A binder to the transcription factor Pcc1 from Sordariomycetes had two kinds of chemistry to satisfy. The site offered a strand edge, whose backbone called for hydrogen-bond partners, beside a helical face where nonpolar side chains lay among charged ones. All structures and binding effects described here came from computation rather than experiment.

Target sequence: MASTEVSFPCSISLSIPFPTPRLANVALKAISVDPELSPLVHRSMRTDGPALLVDYKATTNRMLRVATNSFMASLKLTTEVMEKMDADVLEAGVQDKQV

Starting minibinder: NKKRMKLLKKMIKFLFKVVKKLLEEGMEDDNKPFNFTVIMPYPANIEDADEFDYSEEAAEAAAEALIKNGGSFIILPANVAKALQ

Modelled complex:
């Protein structure tokens, strides 16, 4: 519930391009599994084509730093998994169009 | 797609370095609210993106420029040092 008594003066906004809109959406879903449950941090994530858009607002710089670091760790892990999964998909079924 | 995933990995590593430095050095004053916008543009060509500088030195330069400019900026991986001269 937004009110004048609750202030989120600390913020970071990230726009992160992916190779395809599908991969951006995969990242969105993967990272959303661990939502922000703290009332001191608000997270908004969405995709815009191939870009993952992430907005953090927090009551303090410390809360923002913790939340952002956690997000970056999740993003890194997600992209490492995507690399492995996409290689397997390319080998198993998609392959070049000659088939 | 393998080249696209390799590019993605480079871009994420670059972004991680920029953001980490911002969080460590841009938040020195707990009483001054941190406000940063970091936008990495979508590369139009995968081959052109491989020519761009995703080095740790370029990431550090981008973070330093963001801190000097008061916290709102768009980061271009290939042109970070040039755009911020």

The binder's first strand paired with target S11, S13 and S15. Its first helix lay along the target's helical face, from N61 to E83, and the loop following its strand reached target P17, F18 and P19. Each round modified the current lead, the best design so far, and was judged against it.

## Round 1: I12M

The helix substitution I12M made no appreciable predicted difference. Isoleucine had touched target L75, and the longer methionine also reached target I16, F18 and T79. Losses elsewhere, including the salt bridge from binder K9 to target E83, may have offset this. The starting design remained the lead.

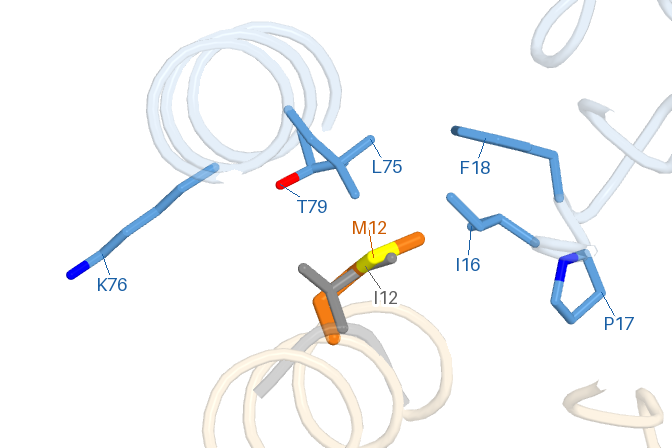
Binder I12M, with the old side chain in gray, the new in orange, and target I16, P17, F18, L75, K76 and T79 in blue. These views use one predicted model apiece and draw its polar contacts as dashes; the description keeps to bonds found in a majority of the models.

## Round 2: T37L

In the strand, T37L was predicted to be tolerated, without a benefit, and was not kept. Both side chains rested against target S13, whose small polar group probably offered leucine little extra surface to bury.

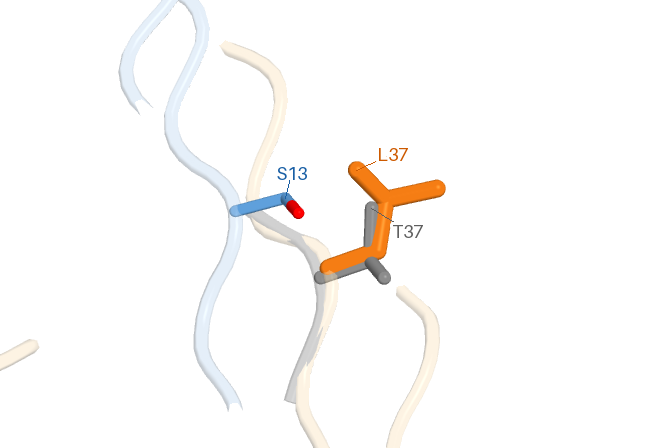
Binder T37L beside target S13.

## Round 3: L23Q, T37Q and P41L

Together, L23Q, T37Q and P41L performed about as well as the current lead in silico and were set aside. In the helix, Q23 stayed against target R65 but exchanged packing on T68 for a hydrogen bond to N69, plausibly an even trade. Strand residue 37 still met target S13, and loop residue 41 only grazed target P17 in either form.

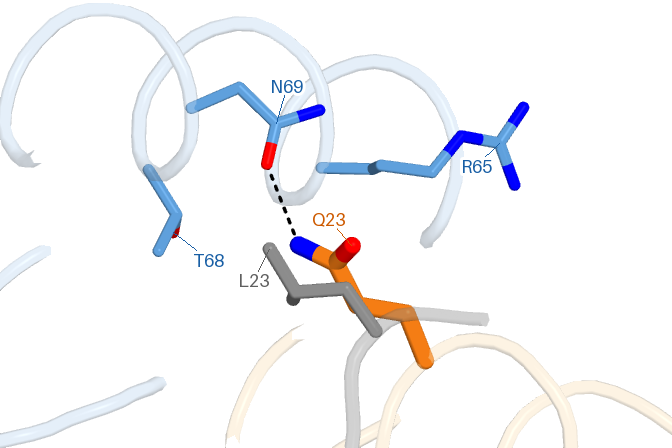
Binder L23Q with target R65, T68 and N69.

## Round 4: F16W

Enlarging a helix aromatic through F16W left the prediction essentially unchanged. Tryptophan retained target M72 and K76 and added A73, but binder V19 lost touch with target M72. The larger ring seemed mainly to redistribute packing, and F16 stayed.

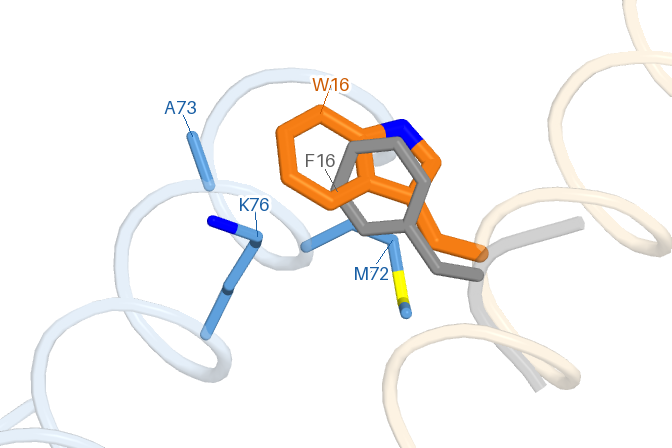
Binder F16W with target M72, A73 and K76.

## Round 5: K9R

K9R was neutral in silico and was not adopted. From the helix, lysine had formed a salt bridge with target E83, whereas arginine bridged both E80 and E83. Charged groups give up water when they pair, which may explain why the addition brought no advantage.

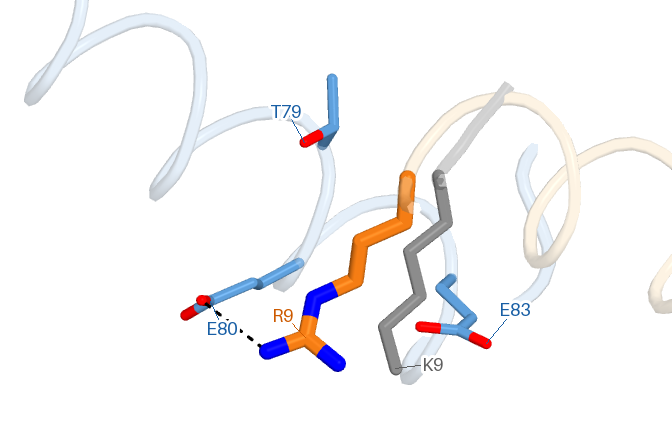
Binder K9R near target T79, E80 and E83.

## Round 6: F36T

The strand substitution F36T gave neither a predicted gain nor a loss, so the lead stood. Backbone hydrogen bonds to target S11 and S13 persisted, and threonine touched target I12 while binder F34 lost that contact. Strand pairing apparently did not require a ring here.

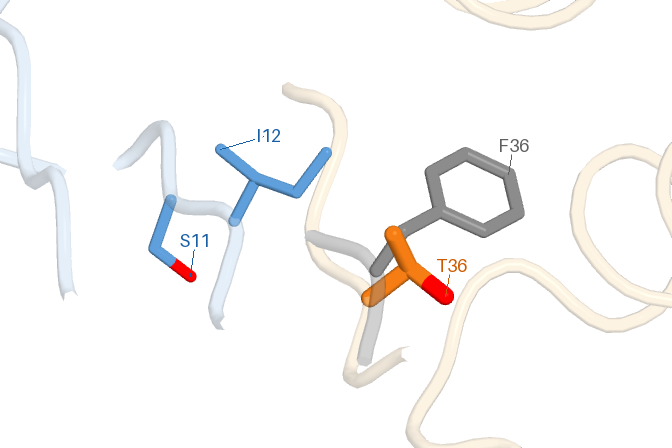
Binder F36T beside target S11 and I12.

## Round 7: Y42W

Y42W outperformed the current lead in silico and was carried forward. In the loop after the strand, tyrosine had covered target P17, F18 and P19 and hydrogen-bonded to the P19 backbone. Tryptophan lost that bond but covered the same residues. Proline rings associate well with aromatic faces, so the broader indole may have suited this patch better.

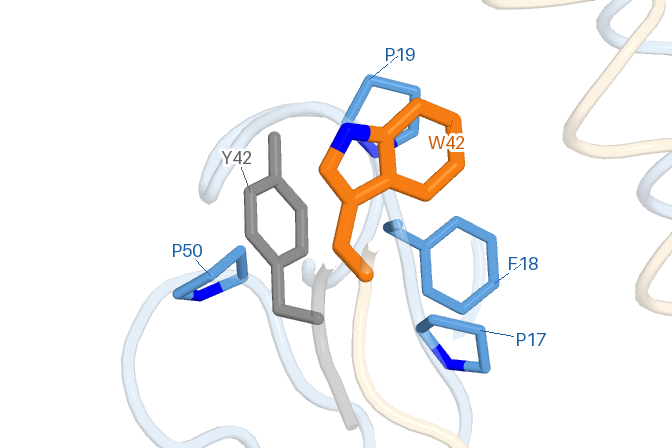
Binder Y42W with target P17, F18, P19 and P50.

## Round 8: F36Y

F36Y brought a predicted gain and joined the lead. Tyrosine made the same backbone bonds to target S11 and S13 as phenylalanine, so its own contacts did not explain the result. Helix packing shifted, with binder F16 reaching target L75 and binder K20 reaching target M72, although other contacts disappeared.

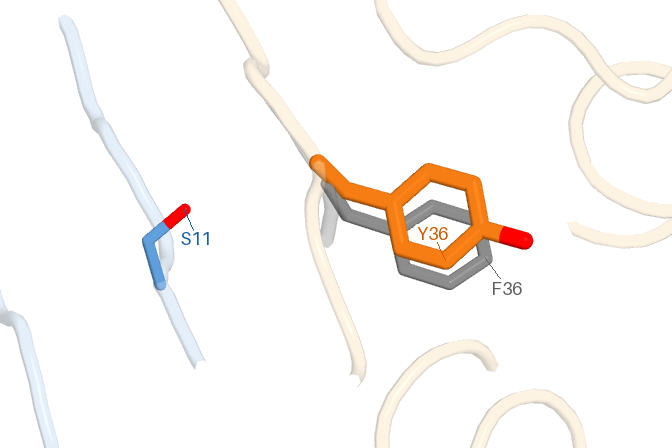
Binder F36Y beside target S11.

## Round 9: L8F

Near the start of the helix, L8F was predicted to be tolerated but no better, and leucine was retained. Phenylalanine preserved contact with target F18 and P19 and added T79. Binder R4 meanwhile parted from target P19, one of several losses that may have cancelled the addition.

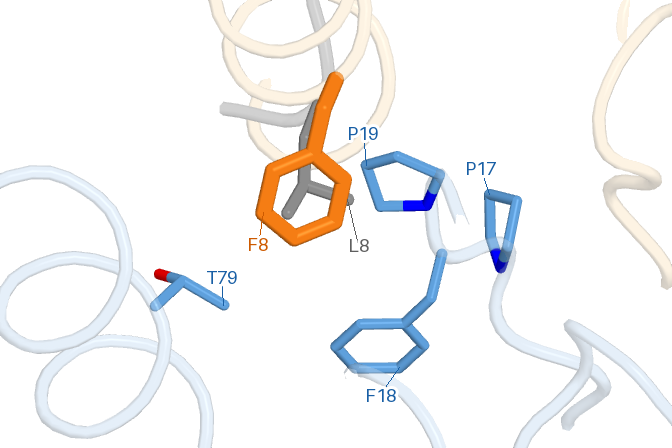
Binder L8F with target P17, F18, P19 and T79.

## Round 10: K20N, L23G and D30E

The combination of K20N, L23G and D30E caused a large predicted loss and was discarded. In the helix, N20 gave up packing on target M72, and G23 scarcely reached target R65, where leucine had covered both R65 and T68. Loop residue E30 gained hydrogen bonds to the backbone of target N61 and R62. Glycine, which removes packing surface and destabilizes helices, was a likely cause, though it was not tested alone.

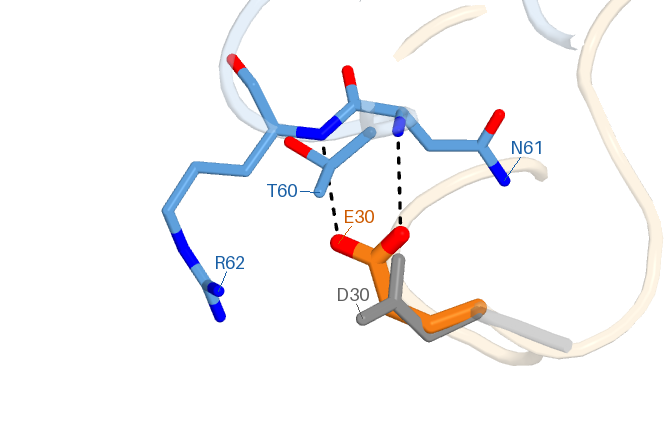
Binder D30E near target T60, N61 and R62.

## Round 11: N1S, K20D and L23M

N1S, K20D and L23M were jointly predicted to be advantageous, and all three entered the lead. Terminal residue 1 lost its packing on target L90, and D20 only skimmed target N69 and M72. M23 covered target R65 and T68 as leucine had, while binder K9 gained packing against target E83. Flexible methionine may have fitted better, but no single substitution could be credited.

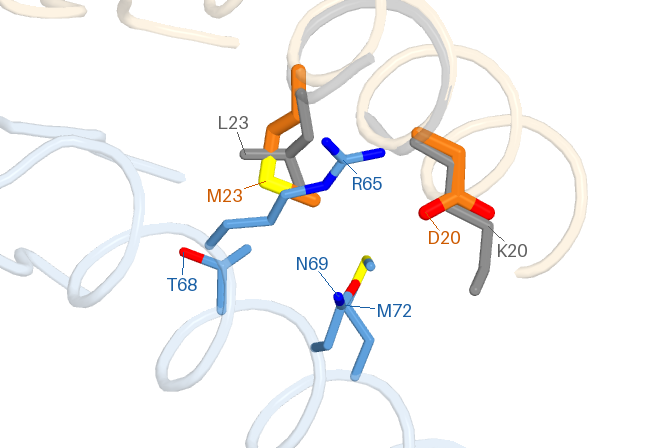
Binder L23M and K20D with target R65, T68, N69 and M72.

## Round 12: R4L, M27V and N35Q

A variant carrying R4L, M27V and N35Q greatly underperformed in silico and was dropped. Helix residue 4 still met target P19. At the helix's other end, the shorter V27 retained target N61 but lost L64 and R65. In the strand, Q35 kept the hydrogen bond to the target P9 backbone but lost those to S11. Either the reduced packing or the altered amide reach could have contributed.

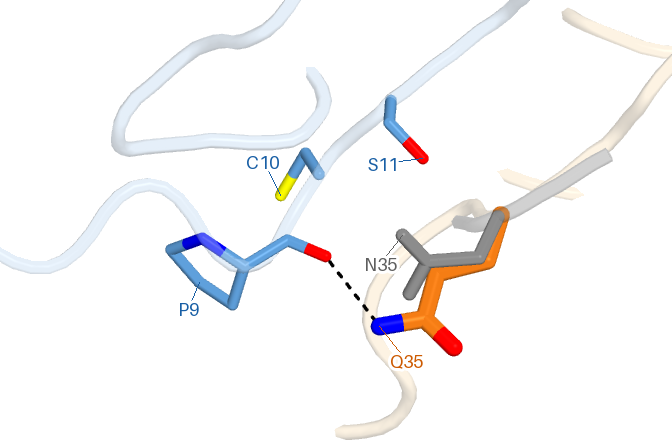
Binder N35Q beside target P9, C10 and S11.

## Round 13: K32R

The loop substitution K32R produced a predicted loss, so lysine stayed. Both residues carried a positive charge and bonded to target N61 through their backbone. The contacts left this result unexplained.

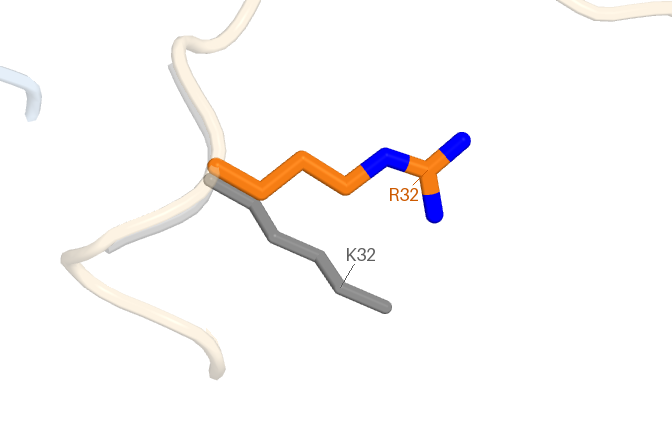
The binder's K32R substitution in close-up.

## Round 14: K32T, F34Y and T37H

Combining K32T, F34Y and T37H was predicted to be severely damaging, and none was kept. T32 preserved the backbone bond to target N61, and H37 still touched target S13. Just before the strand, Y34 kept its backbone bonds and contact with target L64 but traded packing on target I12 for N61. Binder M27 also lost target N61 and L64. A hydroxyl may have been unwelcome in this nonpolar spot, although the other substitutions could have shared the blame.

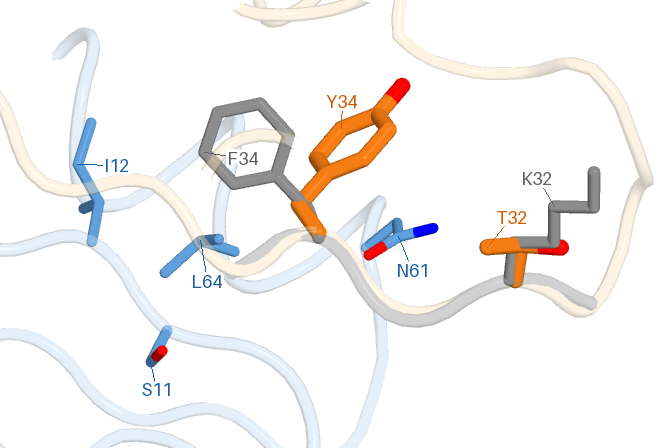
Binder F34Y and K32T with target S11, I12, N61 and L64.

## Round 15: M11N

M11N underperformed the current lead in silico and was rejected. Methionine had extended from the helix onto target P17, which asparagine hardly reached. A short polar amide was probably a poor partner for the nonpolar proline ring. Binder W42 also lost contact with target F18.

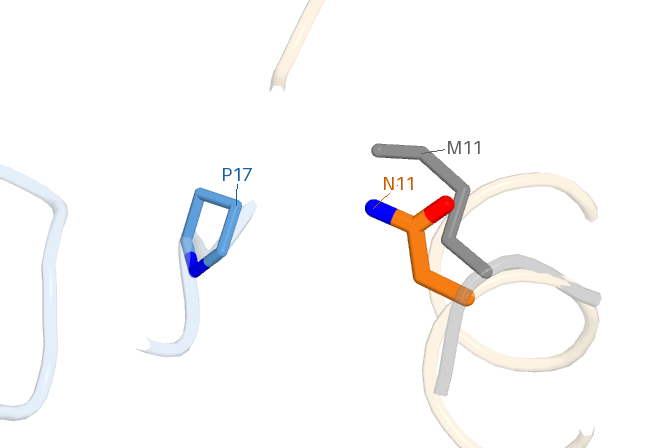
Binder M11N near target P17.

## Round 16: W42F

With W42F came a large predicted loss, and tryptophan was retained. Phenylalanine touched the same target residues, P17, F18 and P19, while binder F16 and V19 lost target L75 and M72, respectively. Since tyrosine had also trailed tryptophan, the extent of the aromatic surface plausibly mattered at this loop position.

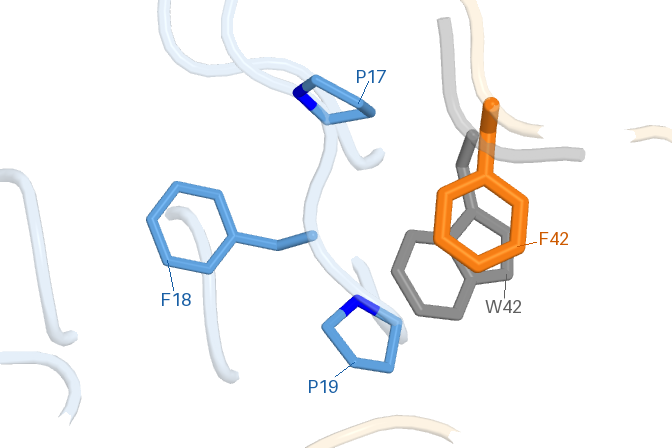
Binder W42F with target P17, F18 and P19.

## The resulting design

The best design was the lead from round 11, carrying N1S, K20D, L23M, F36Y and Y42W. It far outperformed the starting design in silico, and its interface was predicted with confidence.

Final sequence: SKKRMKLLKKMIKFLFKVVDKLMEEGMEDDNKPFNYTVIMPWPANIEDADEFDYSEEAAEAAAEALIKNGGSFIILPANVAKALQ

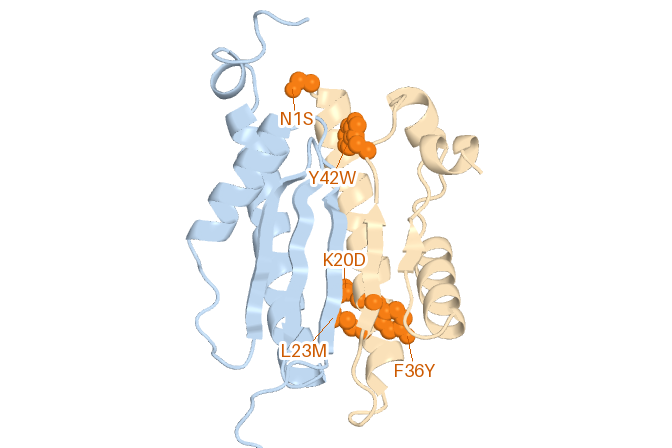
The final complex, with the target in pale blue, the binder in pale orange and the substituted side chains as orange spheres.

## What the target favored

The predictions favored a binder that paired its backbone at positions 34, 36, 38 and 40 with target S11 to S15. Tyrosine did best of the residues tried at 36. The clearest side-chain preference was for tryptophan at binder position 42, over target P17 to P19, supported by a long nonpolar residue at binder position 11.

Along the binder helix, the favored design placed hydrophobic I12, F16 and V19 against the patch formed by target M72 and L75. Its methionines at 23 and 27 spanned target N61 to T68, and its positive K9 faced target E80 and E83. Extra contacts from binder positions 8, 9, 12 and 16 brought no predicted benefit.

The predictions argued against a smaller ring at binder position 42, a short polar residue at 11 and arginine at 32. Glycine at 23, valine at 27, tyrosine at 34 and glutamine at 35 also warranted caution, though each was examined only alongside other substitutions.